Target, competence protein TfoX from Bacteroidota: MNQLDESGFIALTRMPNIGITLAEHLHEAGIKNPEEFRSIGSEKAFLRIQALMPDACLSQLYALEGAIQGIRWHSLDHGRKEELRFFYNQLNPSSL

Starting nanobody, numbered sequentially along the chain: EVQLVESGGGLVQAGGSLRLSCVASGIIIDDHVMAWYRQPPGNERDWVATIVGDVTGYADSVKGRFTVSRDNAKNTLYLQMNSLEPEDTATYYCWDYEERIWGQGTLVTVSS

Backbone model:
């Protein structure tokens, strides 16, 4: 019943690539609105989500980055996708 | 210089409780994403619990029995383990997602 939380959630779902499920994941990770999301960035937002929900996948990281850039994630630059994949692969602590 | 050191492991009977500590040095963990993992004998490390600011998450097998918390004044991560079962027997490790470092682990043995 928090009106700010409802408003922030709706604003998140209006970003490219961000549907209800990913907006819920952002909220569960303590990221309540687009301003907080842009401030934390795609990599740290994804880190929080994956740390709480280990099933989180690389395509969700791409979706988050595209949302910040205001583009569909399929349109992400190749170099940026490579950076994100490297970041994603470094998050698997069970391989250590 | 940066390290995590777990302690509090030991032998406990089924139904018992233990509190594990993970003391960080060389870094301040106040806002870090931290987790506990465990490695049962002869098996891979499994996720147990995560803390992100005020938010916590748990593996299904430990929900309702284990609680992760943090004491910023002591730069320490805790895992309170209640209603322990023999299946909880493992070496428990703390993990800092931001520094990408493990502790050395502390052994928990639960006897029936």
């Amino acid at each position: 019943m928090n009106q700010l939380d409802e408003s922030g959630f709706i604003a998140l779902t209006r970003m490219p690539n961000i549907g209800i499920t990913l907006a819920e994941h952002l909220h569960e990770a303590g990221i309540k609105n687009p301003e907080e999301f842009r401030s934390i960035g795609s990599e740290k937002a994804f880190l929080r989500i994956q740390a709480l929900m280990p099933d989180a996948c690389l395509s969700q990281l791409y979706a988050l980055e595209g949302a910040i850039q205001g583009i569909r994630w399929h349109s992400l630059d190749h170099g940026r996708k490579e950076e994100l994949r490297f970041f994603y692969n470094q998050l698997n602590p069970s391989s250590l | 210089e940066v390290q995590l050191v777990e302690s509090g492991g030991g032998l406990v009977q089924a139904g018992g409780s233990l509190r594990l500590s993970c003391v960080a040095s060389g870094i301040i963990i106040d806002d870090h994403v931290m987790a506990w993992y465990r490695q049962p004998p002869g098996n891979e490390r499994d996720w147990v619990a995560t803390i992100v600011g005020d938010v916590t998450g748990y593996a299904d097998s430990v929900k309702g029995r284990f609680t992760v918390s943090r004491d910023n004044a002591k730069n320490t991560l805790y895992l309170q383990m209640n209603s322990l079962e023999p299946e909880d027997t493992a070496t428990y490790y703390c993990w800092d997602y931001e520094e990408r470092i493990w502790g050395q682990g502390t052994l928990v043995t639960v006897s029936s």

Every structure and effect on binding described here was computed rather than measured.

## Variant 1: V55W and W95Y

With V55W and W95Y, predicted affinity went down relative to the starting design. Originally, binder Val55 in CDR2 rested against target Leu52, and binder Trp95 in CDR3 against Pro93 in a target loop. One side chain grew much larger and the other shrank, but the variant could not be placed reliably on the target, leaving the cause open.

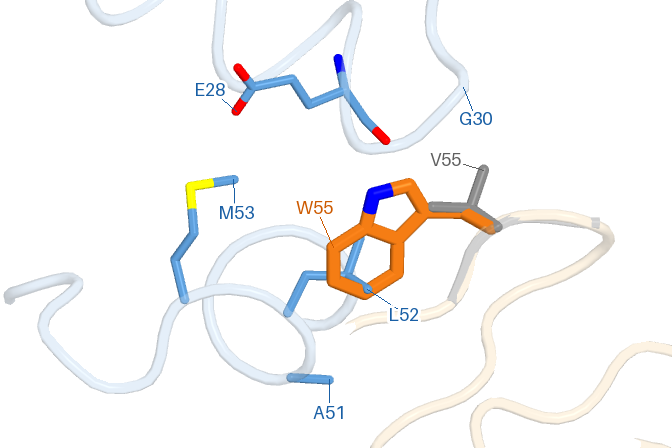
V55W overlaid on the starting pose near target Glu28, Ala51 and Leu52, with the old side chain gray, the new one orange and target residues blue. Throughout, dashed lines are the polar contacts of just the one model drawn; the text counts only contacts that most of the models share.

## Variant 2: V55W and W95L

As a result of V55W and W95L, predicted affinity was reduced. No dependable binding pose emerged. Tryptophan may have been too bulky beside target Leu52, or leucine may have been a poor replacement for the aromatic ring against target Pro93.

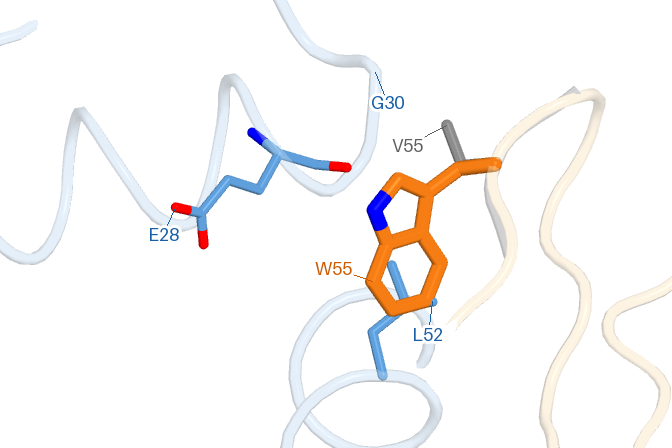
V55W overlaid on the starting pose, with target Glu28, Gly30 and Leu52.

## Variant 3: T50L and R100N

In modelled binding, the T50L and R100N variant was impaired. Binder Thr50 in CDR2 had touched target Ala51 and Leu52 and hydrogen-bonded to the Ala51 backbone, while binder Arg100 in CDR3 had lain against target Gln90. The new pose was uncertain, but leucine's lack of a hydroxyl or asparagine's shorter reach could have contributed.

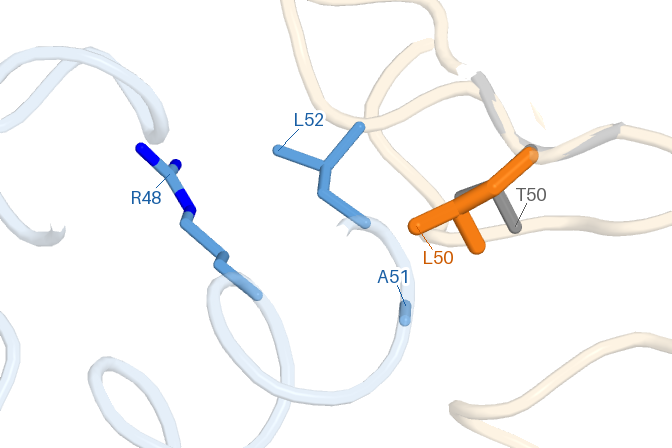
T50L overlaid on the starting pose, with target Arg48, Ala51 and Leu52.

## Variant 4: T50W and V52Q

With T50W and V52Q, predicted affinity fell sharply. Binder Thr50 and Val52 had fitted compact CDR2 side chains against the target helix carrying Arg48, Ala51 and Leu52. A large ring and a longer polar side chain plausibly disrupted that fit, though there was no reliable pose to confirm it.

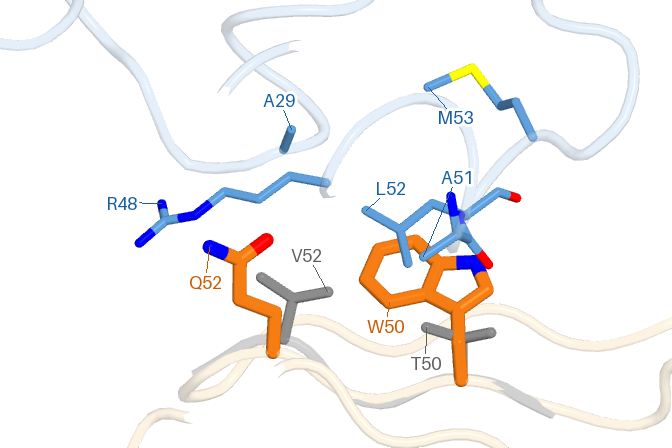
T50W and V52Q overlaid on the starting pose near target Arg48, Ala51 and Leu52.

## Variant 5: T56S and Y97V

T56S and Y97V led to a loss of predicted affinity. Binder Thr56 in CDR2 had only grazed target Leu52, whereas binder Tyr97 in CDR3 had covered target Leu47 and Ala51. Removing the ring seemed the likelier cause, but both changed together and the new contacts were unresolved.

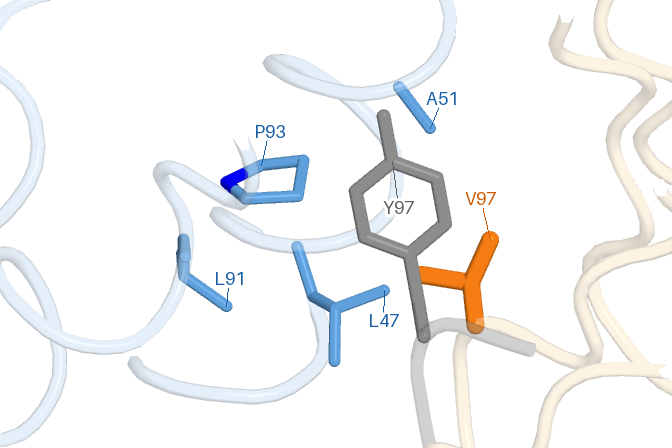
Y97V with target Leu47, Ala51, Leu91 and Pro93.

## Variant 6: W95Y and R100K

In modelled binding, the W95Y and R100K variant was essentially unchanged, and it was not kept. Binder Tyr95 lay against target Pro93 as tryptophan had, suggesting that either aromatic face could accommodate the proline ring. Binder Lys100 retained the positive charge but only brushed target Gln90.

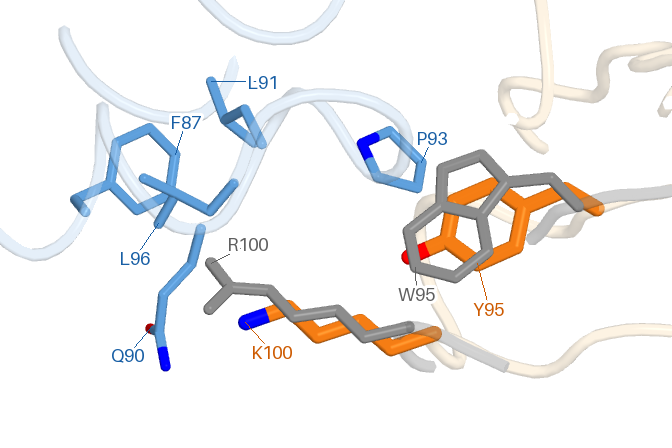
W95Y and R100K near target Gln90, Leu91 and Pro93.

## Variant 7: V55Q and Y97F

With V55Q and Y97F, predicted affinity dropped. V55Q put a polar amide where valine had met hydrophobic target Leu52, and Y97F removed the hydroxyl from the ring over target Leu47 and Ala51. The modelled complex was too uncertain to show which mattered.

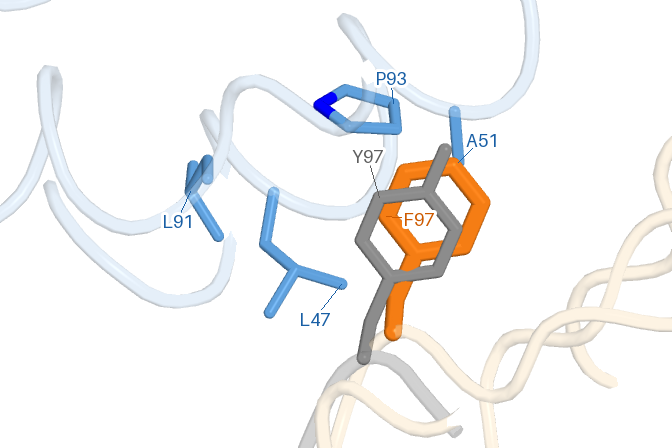
Y97F with target Leu47, Ala51, Leu91 and Pro93.

## Variant 8: Y97M and R100H

As a result of Y97M and R100H, predicted affinity declined. A flexible chain replaced the ring that had contacted target Leu47 and Ala51, and a shorter, mostly neutral histidine replaced the arginine beside target Gln90. Either might have loosened the packing, but no trustworthy pose was obtained.

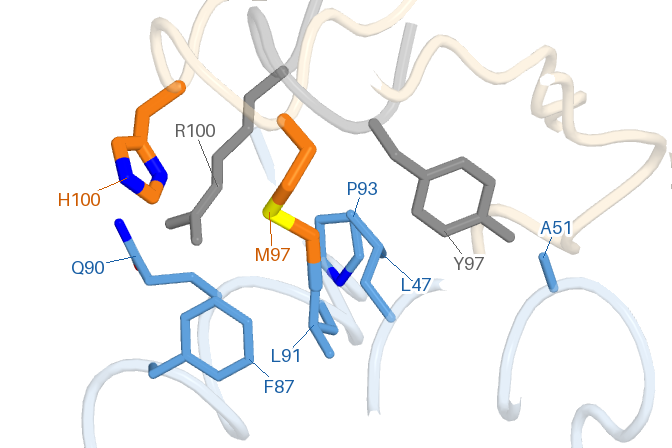
Y97M and R100H near target Leu47, Ala51 and Gln90.

## Variant 9: T50F and W95L

In modelled binding, the T50F and W95L variant was severely impaired. It lacked both the hydroxyl suited to bonding with the target Ala51 backbone and the ring that had met target Pro93, and its placement was unresolved. Every variant enlarging binder position 50 had fared worse, suggesting limited room, although each carried another substitution. The starting design remained the current lead.

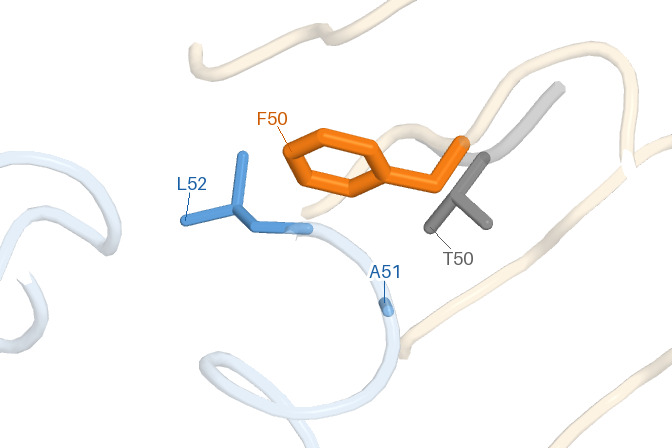
T50F with target Ala51 and Leu52.

## Variant 10: I29D and V55I

With I29D and V55I, predicted affinity went up, and this variant became the current lead. Binder Ile55 kept valine's contact with target Leu52 and also reached target Ala29, although binder Val52 lost its contact with that leucine. Binder position 29 in CDR1 had no consistent target contact before or after. The added hydrophobic reach of Ile55 was therefore the more visible explanation, but a contribution from I29D could not be excluded.

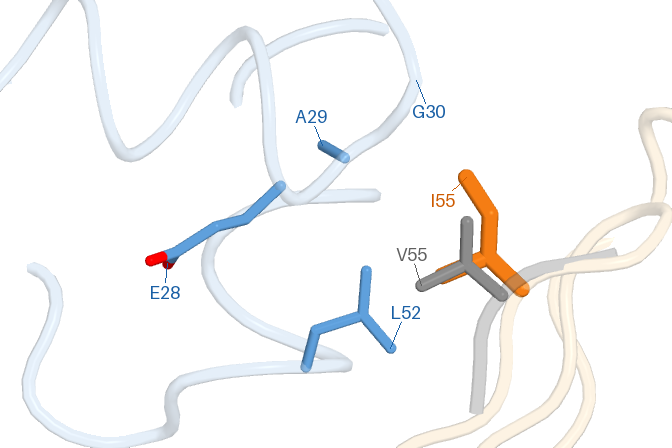
V55I with target Glu28, Ala29, Gly30 and Leu52.

## Variant 11: V52I and R100Y

V52I and R100Y brought a gain in predicted affinity, and both were carried forward. Binder Ile52 stayed against target Arg48 and restored the contact with target Leu52. Binder Tyr100 touched target Leu91 as well as Gln90, and binder Arg45 newly met target Leu96. Broader nonpolar packing probably helped, though the share due to each substitution was unknown.

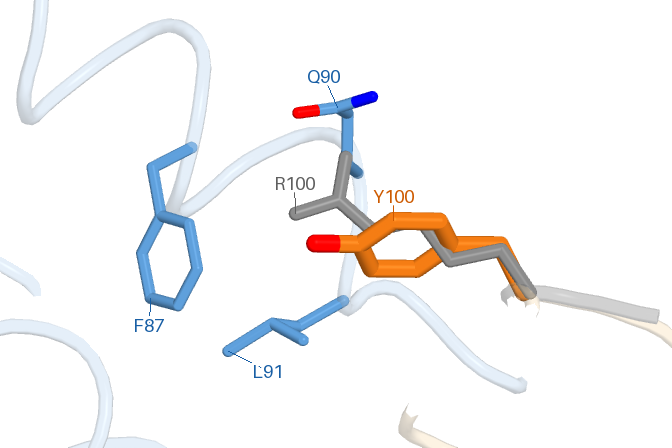
R100Y with target Phe87, Gln90 and Leu91.

## Variant 12: I55R

In modelled binding, the I55R variant was far weaker than the current lead. Binder Arg55 still touched target Ala29, reached target Gly30 and hydrogen-bonded to the backbone of target Glu28, but it gave up target Leu52. The new hydrogen bond apparently could not compensate for lost hydrophobic packing and a charge beside a nonpolar patch.

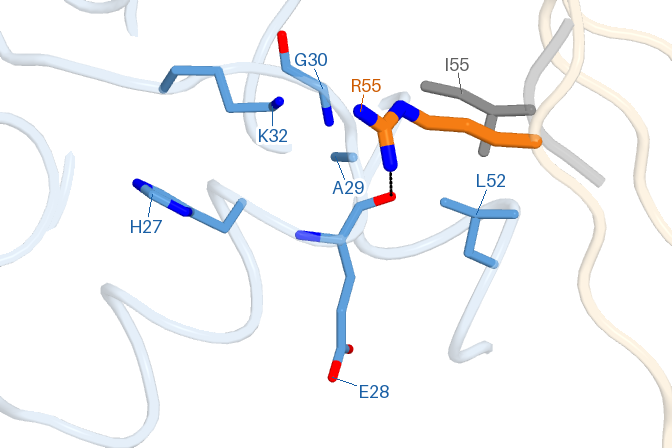
I55R near target Glu28, Ala29, Gly30 and Leu52.

## Variant 13: E99R

With E99R, predicted affinity rose, and the substitution joined the current lead. Neither glutamate nor arginine at this CDR3 position made a lasting contact with the target, so the contacts did not explain the gain. The charge reversal may have acted through loop shape or longer-range electrostatics.

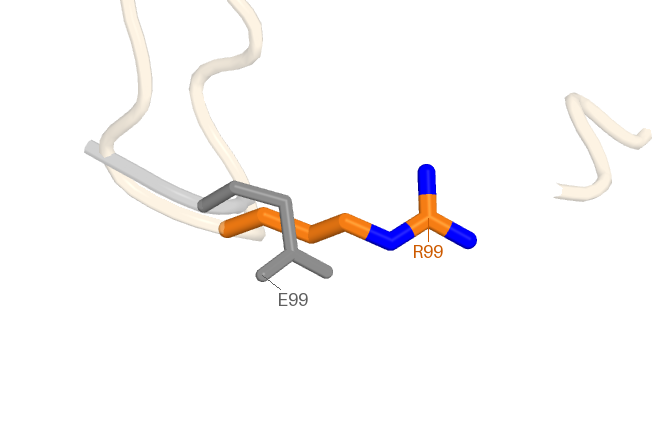
E99R, with no target residue close enough to be drawn.

## Variant 14: Y97F

As a result of Y97F, predicted affinity was neither clearly gained nor lost, and tyrosine was retained. Binder Phe97 covered target Leu47 and Ala51 as before, so the hydroxyl appeared dispensable. This pointed toward V55Q as the liability in variant 7, although the background sequence differed.

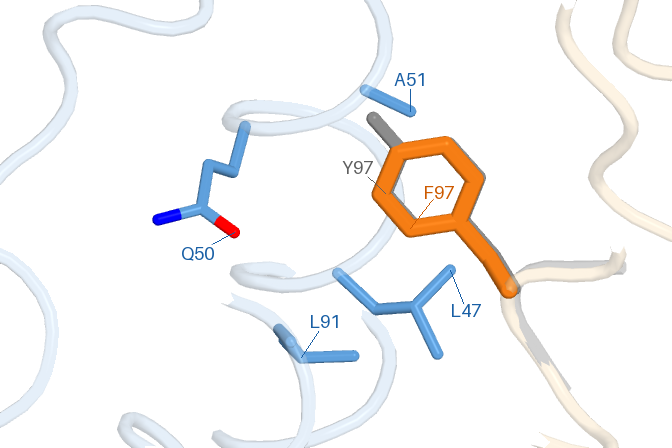
Y97F with target Leu47, Gln50, Ala51 and Leu91.

## Variant 15: Y100P

In modelled binding, the Y100P variant was impaired. Binder Tyr100 had spanned Gln90 and Leu91 on a target helix, whereas proline made only glancing contact with Gln90. The smaller contact surface was a likely cause, and proline may also have constrained the CDR3 backbone.

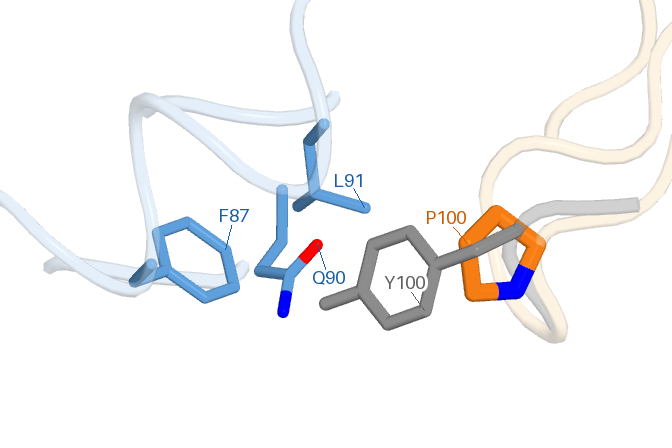
Y100P with target Phe87, Gln90 and Leu91.

## Variant 16: I55L and Y97R

With I55L and Y97R, predicted affinity fell steeply. I55L shifted the branching of the side chain that had met target Ala29 and Leu52, while Y97R introduced a charge where a ring had covered target Leu47 and Ala51. The latter looked the greater chemical mismatch, but neither was tried alone and the pose was unreliable.

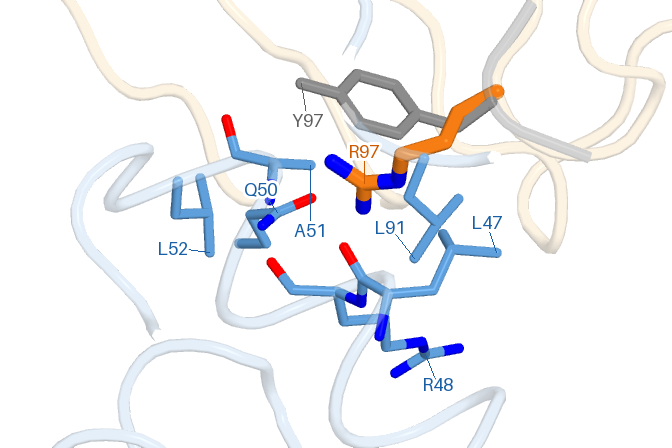
Y97R overlaid on the current lead's pose near target Leu47, Arg48 and Ala51.

## Variant 17: V33W and W95L

V33W and W95L caused a large loss of predicted affinity. Binder Val33 in CDR1 had sat against target Leu47, where tryptophan may not have fitted, and the ring against target Pro93 was again removed. No convincing pose was found. All variants containing W95L had fared worse, but none isolated it.

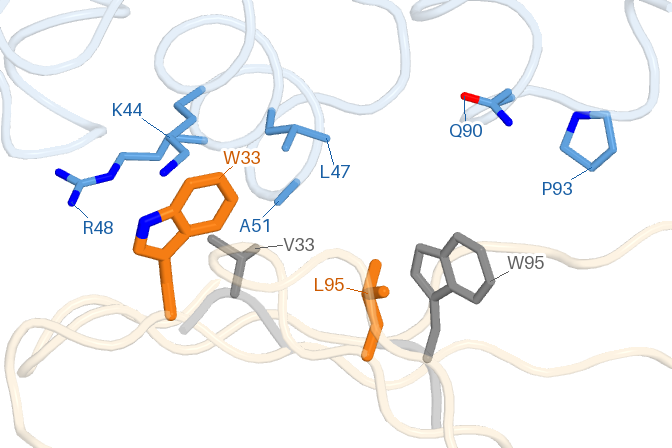
V33W and W95L near target Leu47, Arg48 and Pro93.

## Variant 18: Y97I

In modelled binding, the Y97I variant was greatly weakened. Binder Ile97 still touched target Leu47 and Ala51, and binder Glu98 gained a contact with that leucine, so the contacts alone did not account for the loss. Given that phenylalanine was tolerated, this position seemed to need a flat aromatic ring rather than hydrophobicity alone.

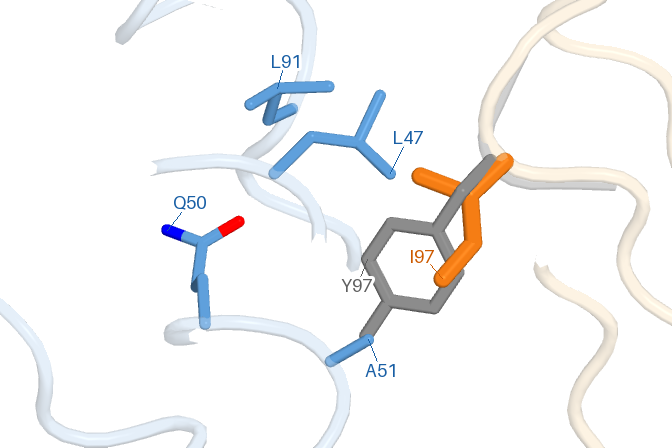
Y97I with target Leu47, Gln50, Ala51 and Leu91.

## Final design

The best design was variant 13: EVQLVESGGGLVQAGGSLRLSCVASGIIDDDHVMAWYRQPPGNERDWVATIIGDITGYADSVKGRFTVSRDNAKNTLYLQMNSLEPEDTATYYCWDYERYIWGQGTLVTVSS

It carried I29D, V52I, V55I, E99R and R100Y, and its predicted binding was far better than that of the starting design. Its confidently modelled interface included salt bridges from binder Asp31 to target Arg48 and from binder Glu98 to target Lys44. The binder framework also took part: Tyr37 and Trp102 met target Pro93, while Trp47 contacted target Leu52 and Pro54 and hydrogen-bonded to the target Ala51 backbone. These salt-bridging and framework residues were never varied.

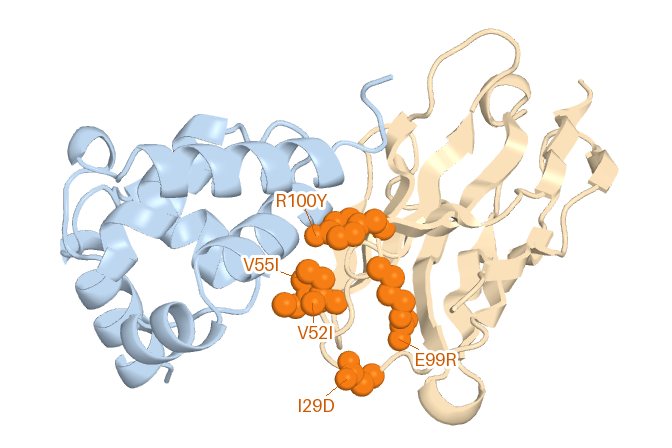
The final complex, with the target pale blue, the binder pale orange and side chains that differ from the start as orange spheres.

## What the predictions favored

The predictions favored closely fitted, largely nonpolar packing along the target helix from Leu47 to Leu52. The best combination had isoleucine at binder positions 52 and 55, both reaching target Leu52, and tyrosine or phenylalanine at binder position 97 over target Leu47 and Ala51. Compact binder Val33 and hydrogen-bonding Thr50 appeared worth keeping, on the evidence of paired substitutions only.

Around target Gln90, Leu91 and Pro93, the predictions leaned toward aromatic side chains, with tyrosine at binder position 100 and tryptophan or possibly tyrosine at 95. Arginine was preferred to glutamate at binder position 99, without a direct contact to explain it.

The clearest binder changes to avoid were arginine at 55, isoleucine at 97 and proline at 100. Paired substitutions also argued, less directly, against bulky residues at 33 and 50, tryptophan or glutamine at 55, and removing the aromatic ring at 95 or 97.